# Reading a nanobody interface through its substitutions

A tryptophan in a loop near the N-terminus marks this site on a restriction endonuclease type IV Mrr domain-containing protein from Thermoprotei.

Target sequence: MVWTWTARKIAKLIRENGVLGKIASLYVASGHAVTLNVKVGEHRVDIVASKDNVKYAIKTHLTSNPVTPKEVEEIANASSKFNAKPTLLIYGSAKIPEETLSKAKELGVKLKRVRKITLTPH

Starting nanobody: QVQLVESGGGSVQAGGSLRLSCAASGNNFKIIEMGWFRQGPGKEREGVASISSGDGSTYYTDSVKGRFTISQDNAKNTIYLQMNSLKPEDTAMYFCAGFFLVDFPGGDVEFLEYWGRGTQVTVSS

In silico complex, binder last:
Amino acid sequence: MVWTWTARKIAKLIRENGVLGKIASLYVASGHAVTLNVKVGEHRVDIVASKDNVKYAIKTHLTSNPVTPKEVEEIANASSKFNAKPTLLIYGSAKIPEETLSKAKELGVKLKRVRKITLTPH
Amino acid sequence: QVQLVESGGGSVQAGGSLRLSCAASGNNFKIIEMGWFRQGPGKEREGVASISSGDGSTYYTDSVKGRFTISQDNAKNTIYLQMNSLKPEDTAMYFCAGFFLVDFPGGDVEFLEYWGRGTQVTVSS
């Protein structure tokens, strides 16, 4: 059964882009336009999401390694180059040490966690 | 889980009007898109109209354009189908369906499709 193009767009995004597509689909579901693997000068941003003339720059943490202050600094620096709000999204259960929390607060980086994203096929 | 409940079906003479409603209820969900599908006697189920919760964009199948209007009340998690200038060929079971983002305990998130049980619309000559 075929939905409108929105549901098809999300399914395609997930099918073609793996975990990055799953994460981007959360933003599409919230009404954002998304672009993956964006180069900003010498920086690379995993997802740029935009809605209502506000841009978000998202770096993803996909491993079980603890989240580092350097990752926070990297997305803060990249986002400043094009006036985007920085987010570091942790996919899974990686620990966030106190020093990383402190750096995120200092630099205004949003820390967001999603443990698992699933699409039930149709 | 999300439950969809349709109302407003019934019998009407050709040229008449009906208004269908579909309310979504449940916990920890976001509506991505909702719509109406129909299945006439001996026919395959077809999409009739849909509306995206985000930007309000709509879709209509060609046979209902200009006669049917889909709308939403996001505060009530409800969509409506205003059906005007009804024809006998509009006779069908009308189903509400939706595509949802659902948050589960433990931080899991799932994209899910739910369907209502349907409401009958019968248009007589």

Every structure and outcome here is predicted by computation, and binding was never measured. Residues are numbered sequentially along each chain, and CDR1 to CDR3 are the nanobody's binding loops. Each step alters the parent sequence, the best binder so far, and substitutions carry forward only where stated.

## Alanine 97 to tryptophan, valine 109 to asparagine, phenylalanine 111 to methionine

Problem: How do these CDR3 substitutions fare?

Solution: They are computed to be strongly unfavorable. In the parent sequence, Ala97 touches target Trp3, Val109 pairs with a target strand, and Phe111 lies among target Ile10, Ile14, Ile117 and Leu119. The variant cannot be placed reliably, leaving the cause unclear.

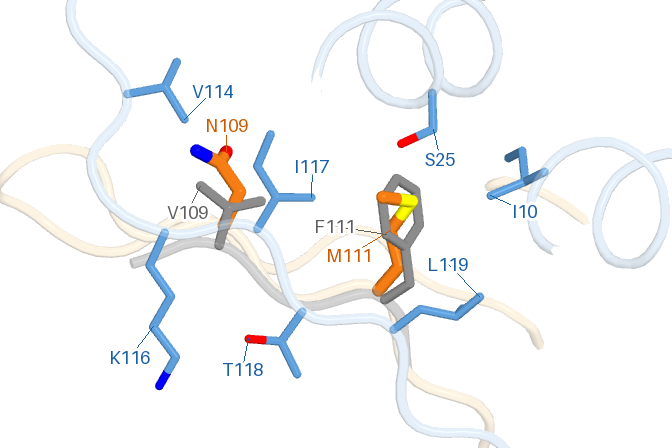
Phenylalanine 111 to methionine and valine 109 to asparagine (old gray, new orange) near target Ile10, Ile117 and Leu119 (blue). Here and below, any dashes link polar atoms that lie close in one sampled model; the discussion ignores those that don't recur across predictions.

## Glycine 106 to tyrosine, glycine 107 to arginine, aspartate 108 to asparagine

Problem: What does a bulkier CDR3 do?

Solution: It is expected to hurt greatly. Both glycines originally hydrogen-bond through their backbones to target Arg115, while Asp108 meets target Lys116. No dependable complex emerges, perhaps because the loop's shape changes.

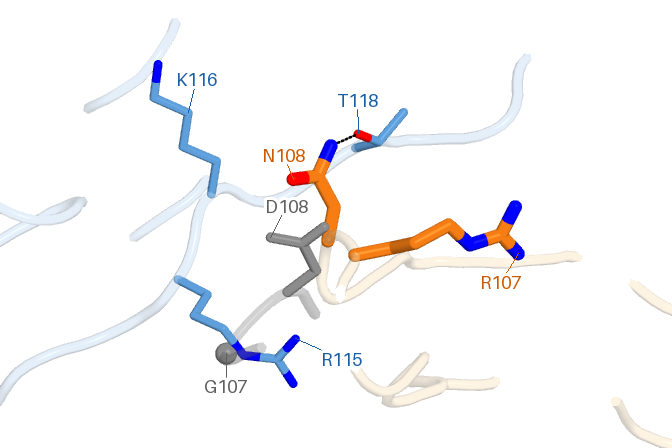
Aspartate 108 to asparagine and glycine 107 to arginine beside target Arg115 and Lys116.

## Lysine 30 to arginine

Problem: Does the choice of positive residue matter in CDR1?

Solution: The exchange is computed to be neutral and is not kept. Either residue hydrogen-bonds to target Ser30.

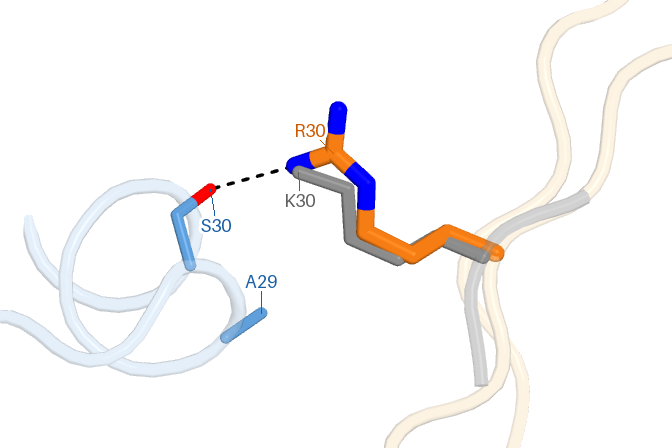
Lysine 30 to arginine beside target Ala29 and Ser30.

## Glycine 35 to lysine, tyrosine 59 to tryptophan, glycine 98 to serine

Problem: What if one residue grows in each CDR?

Solution: The computed effect is very unfavorable. The glycines originally graze target Trp3, and the tyrosine target Thr4. Crowding is plausible, but no trustworthy arrangement confirms it.

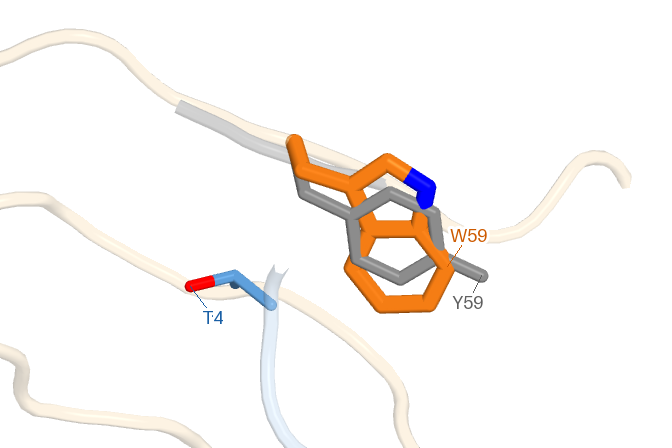
Tyrosine 59 to tryptophan, overlaid on the parent pose near target Thr4.

## Isoleucine 32 to valine, aspartate 108 to asparagine, valine 109 to tyrosine

Problem: How does a trimmed CDR1 combine with a more aromatic, less acidic CDR3?

Solution: The combination is expected to help and becomes the parent sequence. Tyr109 keeps the backbone bonds to target Lys116 and Thr118, adds packing against target Leu26, Val114 and Ile117, and hydrogen-bonds to target Lys112. A hydroxyl-tipped ring suits this greasy patch with its polar rim, probably outweighing Val32's lost contact with target Ile10.

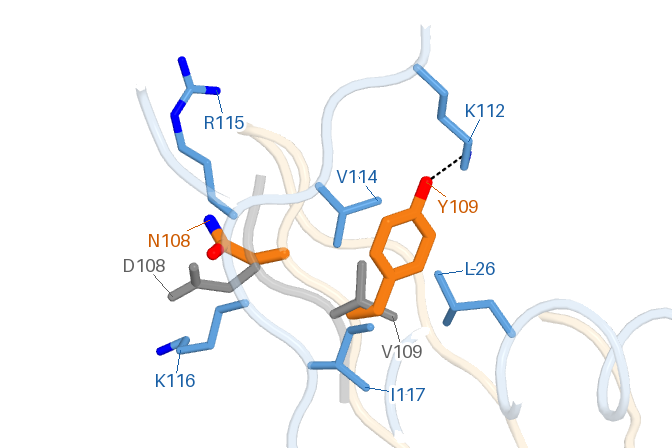
Valine 109 to tyrosine and aspartate 108 to asparagine near target Leu26, Lys112 and Lys116.

## Serine 50 to asparagine, phenylalanine 99 to glycine, glutamate 113 to tyrosine

Problem: What follows when CDR3 relocates a ring and CDR2 gains an amide?

Solution: This is computed to be unfavorable. Gly99 gives up packing against target Ala7, Ile10 and Leu119, and Asn50 loses target Trp3. Position 113 trades target Met1 for Trp3 and Ala7, apparently too little compensation.

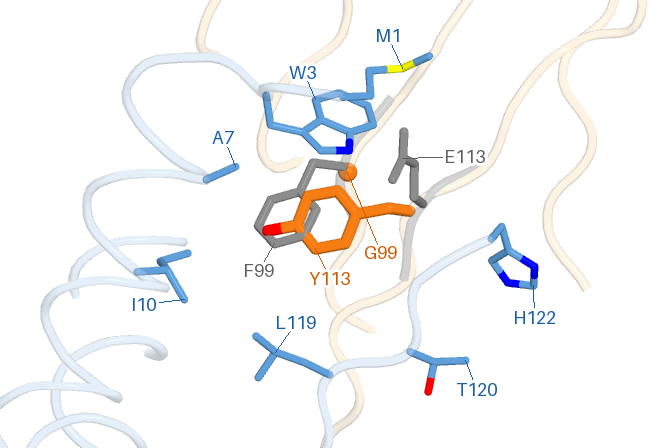
Glutamate 113 to tyrosine and phenylalanine 99 to glycine near target Trp3, Ala7 and Ile10.

## Serine 50 to asparagine, phenylalanine 99 to isoleucine, phenylalanine 111 to glutamate

Problem: What if that CDR2 substitution accompanies replacing two CDR3 rings?

Solution: Together they are expected to hurt severely, and no reliable complex results. Both phenylalanines cover target Ile10 and Leu119, a nonpolar surface that probably accommodates charged glutamate poorly.

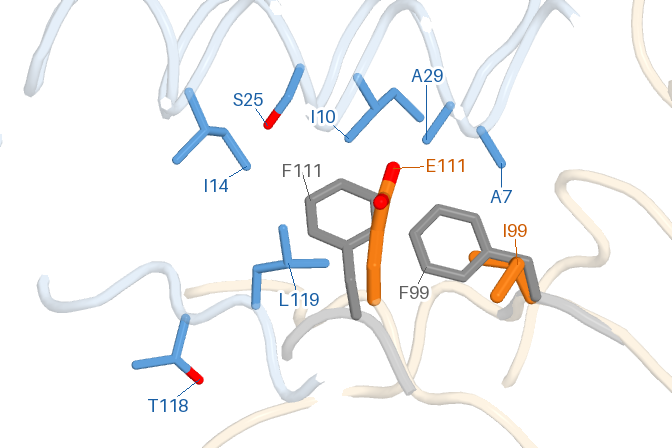
Phenylalanine 111 to glutamate and phenylalanine 99 to isoleucine, overlaid on the parent pose near target Ile10 and Leu119.

## Glycine 54 to asparagine, glutamate 113 to threonine

Problem: How do uncharged polar residues fare in CDR2 and CDR3?

Solution: The pair is computed to be favorable and is kept. Where glycine only brushes target Gly31, Asn54 rests against it and hydrogen-bonds to the backbone of target Val28. This may outweigh Thr113's loss of contact with target Met1.

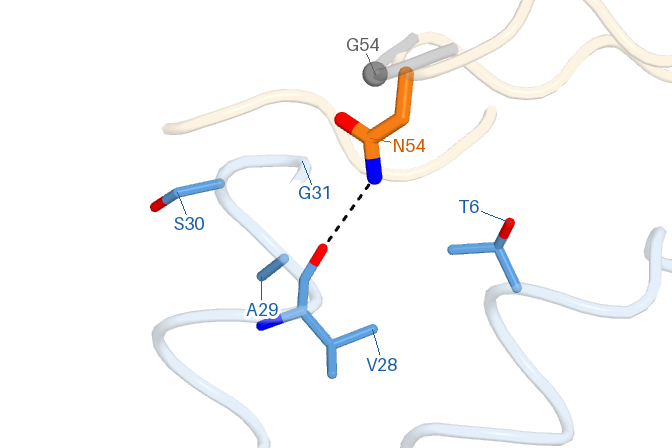
Glycine 54 to asparagine beside target Val28 and Gly31.

## Glycine 98 to valine, phenylalanine 111 to isoleucine

Problem: Do branched hydrophobic residues suit CDR3?

Solution: Here they are computed to be highly unfavorable. Ile111 keeps its backbone bonds but loses target Ile10, Ile14, Ala29 and Ile117, suggesting that reach matters alongside hydrophobicity. Val98, like glycine, only skims target Trp3.

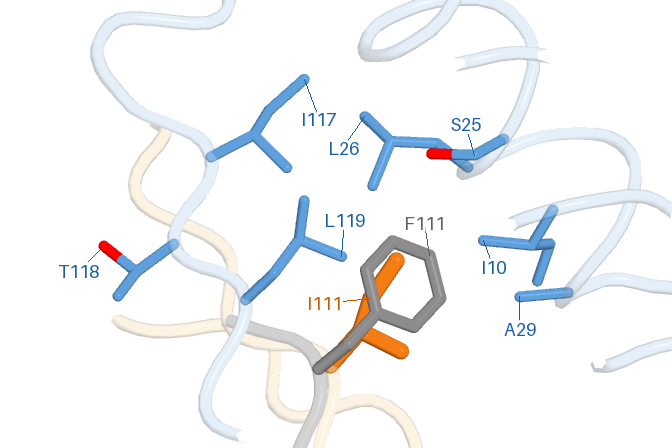
Phenylalanine 111 to isoleucine among target Ile10, Ser25 and Leu119.

## Glutamate 33 to proline, glycine 35 to asparagine, glycine 98 to asparagine

Problem: What do a proline and two amides bring to CDR1 and CDR3?

Solution: They are expected to hurt badly, leaving the binder's placement uncertain. Proline cannot reproduce glutamate's hydrogen bonding to target Thr4, and the asparagines may crowd target Trp3.

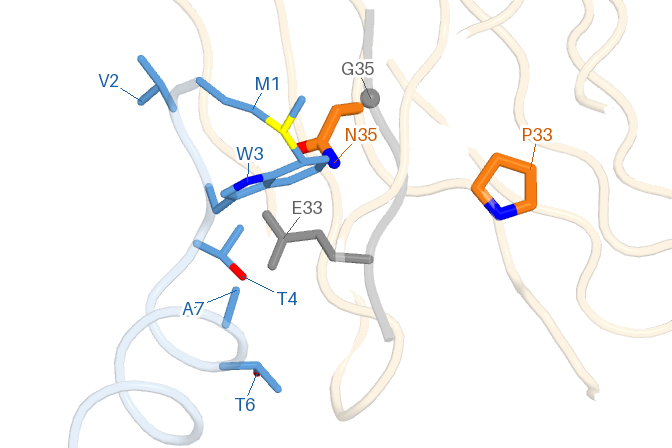
Glutamate 33 to proline and glycine 35 to asparagine, overlaid on the parent pose near target Trp3 and Thr4.

## Leucine 112 to lysine

Problem: What does a positive charge do at this CDR3 position?

Solution: It is expected to help and joins the parent sequence. Both residues lean on target Thr120, while neighboring binder Phe111 gains target Leu26. Lysine may suit a partly exposed position, but the contacts offer no clear explanation.

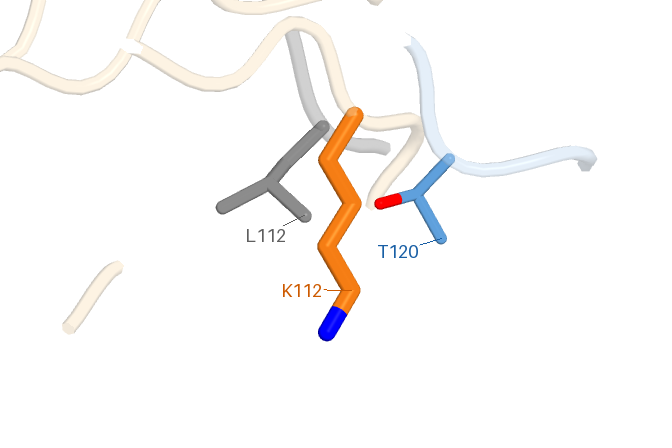
Leucine 112 to lysine beside target Thr120.

## Lysine 30 to arginine, serine 52 to asparagine, valine 102 to leucine

Problem: How does modest enlargement in each CDR fare?

Solution: The set is computed to be favorable and carries forward. Glancing contacts become steadier: Arg30 lies against target Ser30, and Asn52 hydrogen-bonds to target Thr6, as binder Glu33 now does. Leu102 makes no lasting contact. The richer polar network may explain the gain.

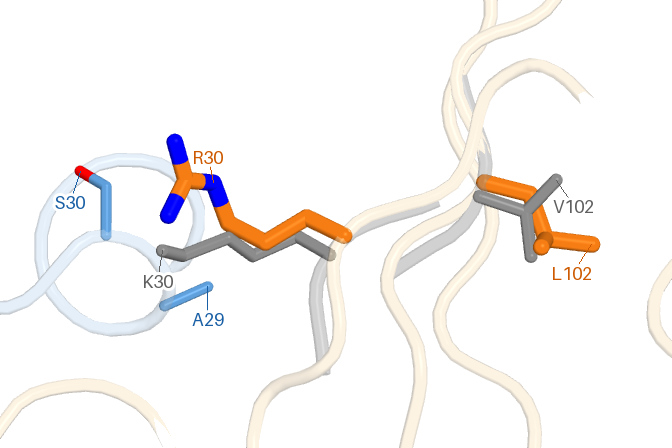
Lysine 30 to arginine and valine 102 to leucine, shown with target Ala29 and Ser30.

## Glycine 106 to alanine, phenylalanine 111 to arginine

Problem: What if CDR3 gains a methyl group and another positive charge?

Solution: The computed result is strongly unfavorable. Both positions retain their backbone bonds, but Arg111 keeps only target Leu119 from the ring's packing partners. Its charge probably suits this hydrophobic pocket poorly.

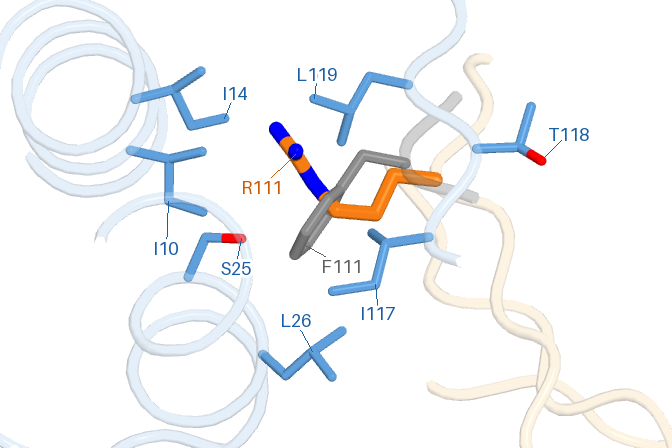
Phenylalanine 111 to arginine among target Ile10, Ile14 and Leu119.

## Glycine 35 to alanine, asparagine 108 to serine

Problem: Do these small CDR1 and CDR3 residues make a difference?

Solution: Little change is expected, so the parent sequence stands. As before, position 35 grazes target Trp3, and position 108 skims target Arg115 and Lys116.

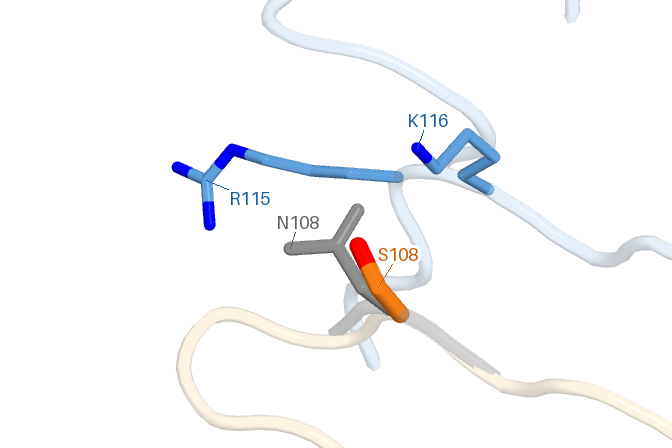
Asparagine 108 to serine beside target Arg115 and Lys116.

## Serine 50 to alanine, phenylalanine 99 to tryptophan, glycine 107 to histidine

Problem: What happens when CDR3 gains ring area and CDR2 loses a hydroxyl?

Solution: This is expected to hurt. Ala50 retains target Trp3, and His107 gains target Arg113 and Val114 but drops a backbone bond to target Lys116. Trp99 loses target Leu119, so the extra bulk may unsettle the fit.

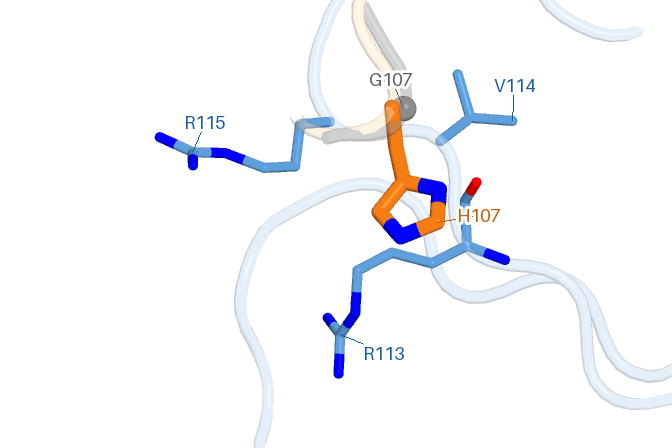
Glycine 107 to histidine beside target Arg113, Val114 and Arg115.

## Glycine 106 to alanine, tyrosine 109 to glutamate, phenylalanine 111 to isoleucine

Problem: How does a less aromatic CDR3 compare?

Solution: It is computed to be very unfavorable. Backbone pairing survives, but Glu109 loses target Lys112, Val114 and Ile117, and Ile111 again misses target Ile10 and Ile14. Pairing alone seems unable to make up for lost packing.

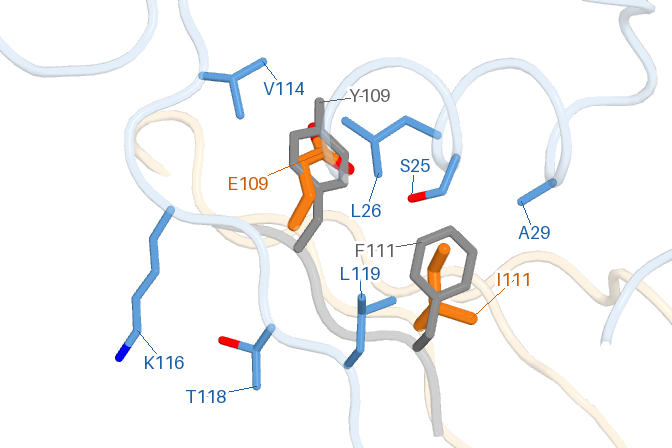
Phenylalanine 111 to isoleucine and tyrosine 109 to glutamate near target Leu26, Val114 and Leu119.

## Glycine 98 to alanine, asparagine 108 to phenylalanine

Problem: What does extra nonpolar surface do for CDR3?

Solution: It is expected to hurt. Phe108 settles against target Arg115 and Lys116, Ala98 makes no stable contact, and binder Phe111 loses target Ile14. Packing gained at the edge may cost some in the pocket.

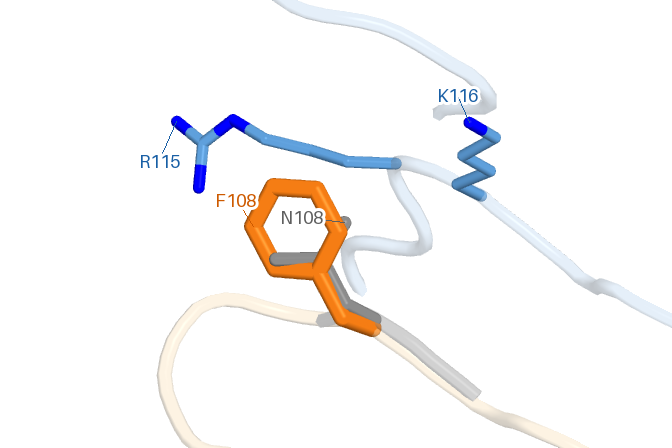
Asparagine 108 to phenylalanine beside target Arg115 and Lys116.

## Methionine 34 to asparagine, asparagine 108 to aspartate, tyrosine 109 to glycine

Problem: How does a more polar CDR1 combine with a more flexible, acidic CDR3?

Solution: The combination is computed to be unfavorable. Asp108 meets target Lys116, and Asn34 loses a faint contact with target Trp3. Gly109 keeps its backbone bonds but forfeits the ring's packing and the bond to target Lys112, probably the larger cost.

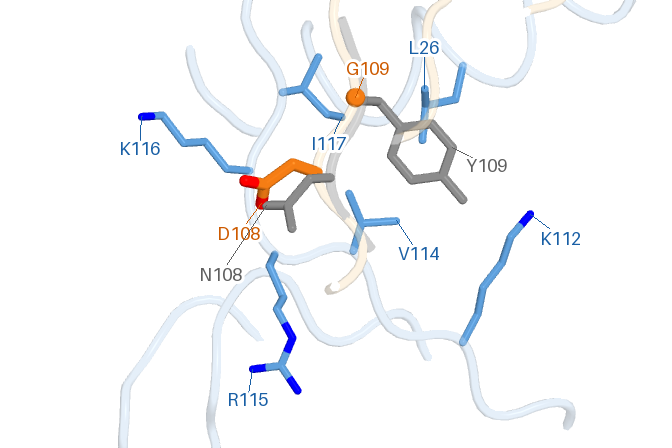
Tyrosine 109 to glycine and asparagine 108 to aspartate near target Leu26, Lys112 and Lys116.

## What this target wants from a binder

The best design, computed to be far more favorable than the start, carries Arg30, Val32, Asn52, Asn54, Leu102, Asn108, Tyr109, Lys112 and Thr113.

Final sequence: QVQLVESGGGSVQAGGSLRLSCAASGNNFRIVEMGWFRQGPGKEREGVASINSNDGSTYYTDSVKGRFTISQDNAKNTIYLQMNSLKPEDTAMYFCAGFFLLDFPGGNYEFKTYWGRGTQVTVSS

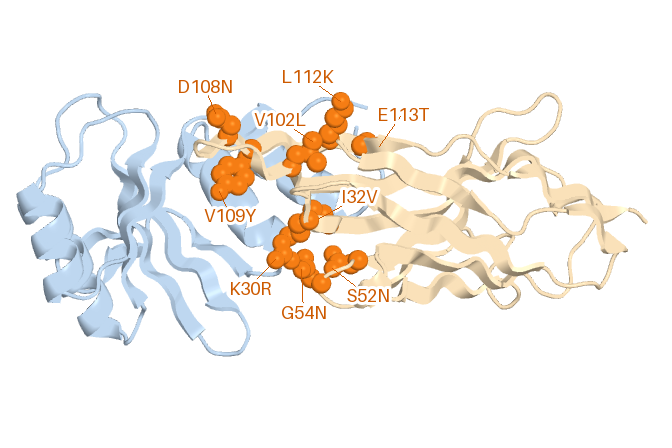
The final complex, with the target pale blue, the binder pale orange and substituted side chains as orange spheres.

The predictions favor a CDR3 whose backbone at positions 107, 109 and 111 pairs with the target stretch from Arg115 to Thr120, with aromatic side chains covering the adjacent hydrophobic surface. Binder Phe111 fills the pocket around target Ile14, Phe99 covers target Ala7 and Ile10, and Tyr109 spans target Leu26 and Lys112.

Around this core they favor polar residues: binder Glu33 and Asn52 at target Thr6, Asn54 at the target backbone near Ala29, and lysine at binder position 112, the only gain isolated by a single substitution. Target Trp3 rests against binder Phe37 and Ser50.

The predictions discourage smaller or charged replacements for the three rings, and bulk at binder Gly35, Gly98, Gly106 or Gly107, although alanine is tolerated at position 35. Because these substitutions come in groups, each one's share remains an inference.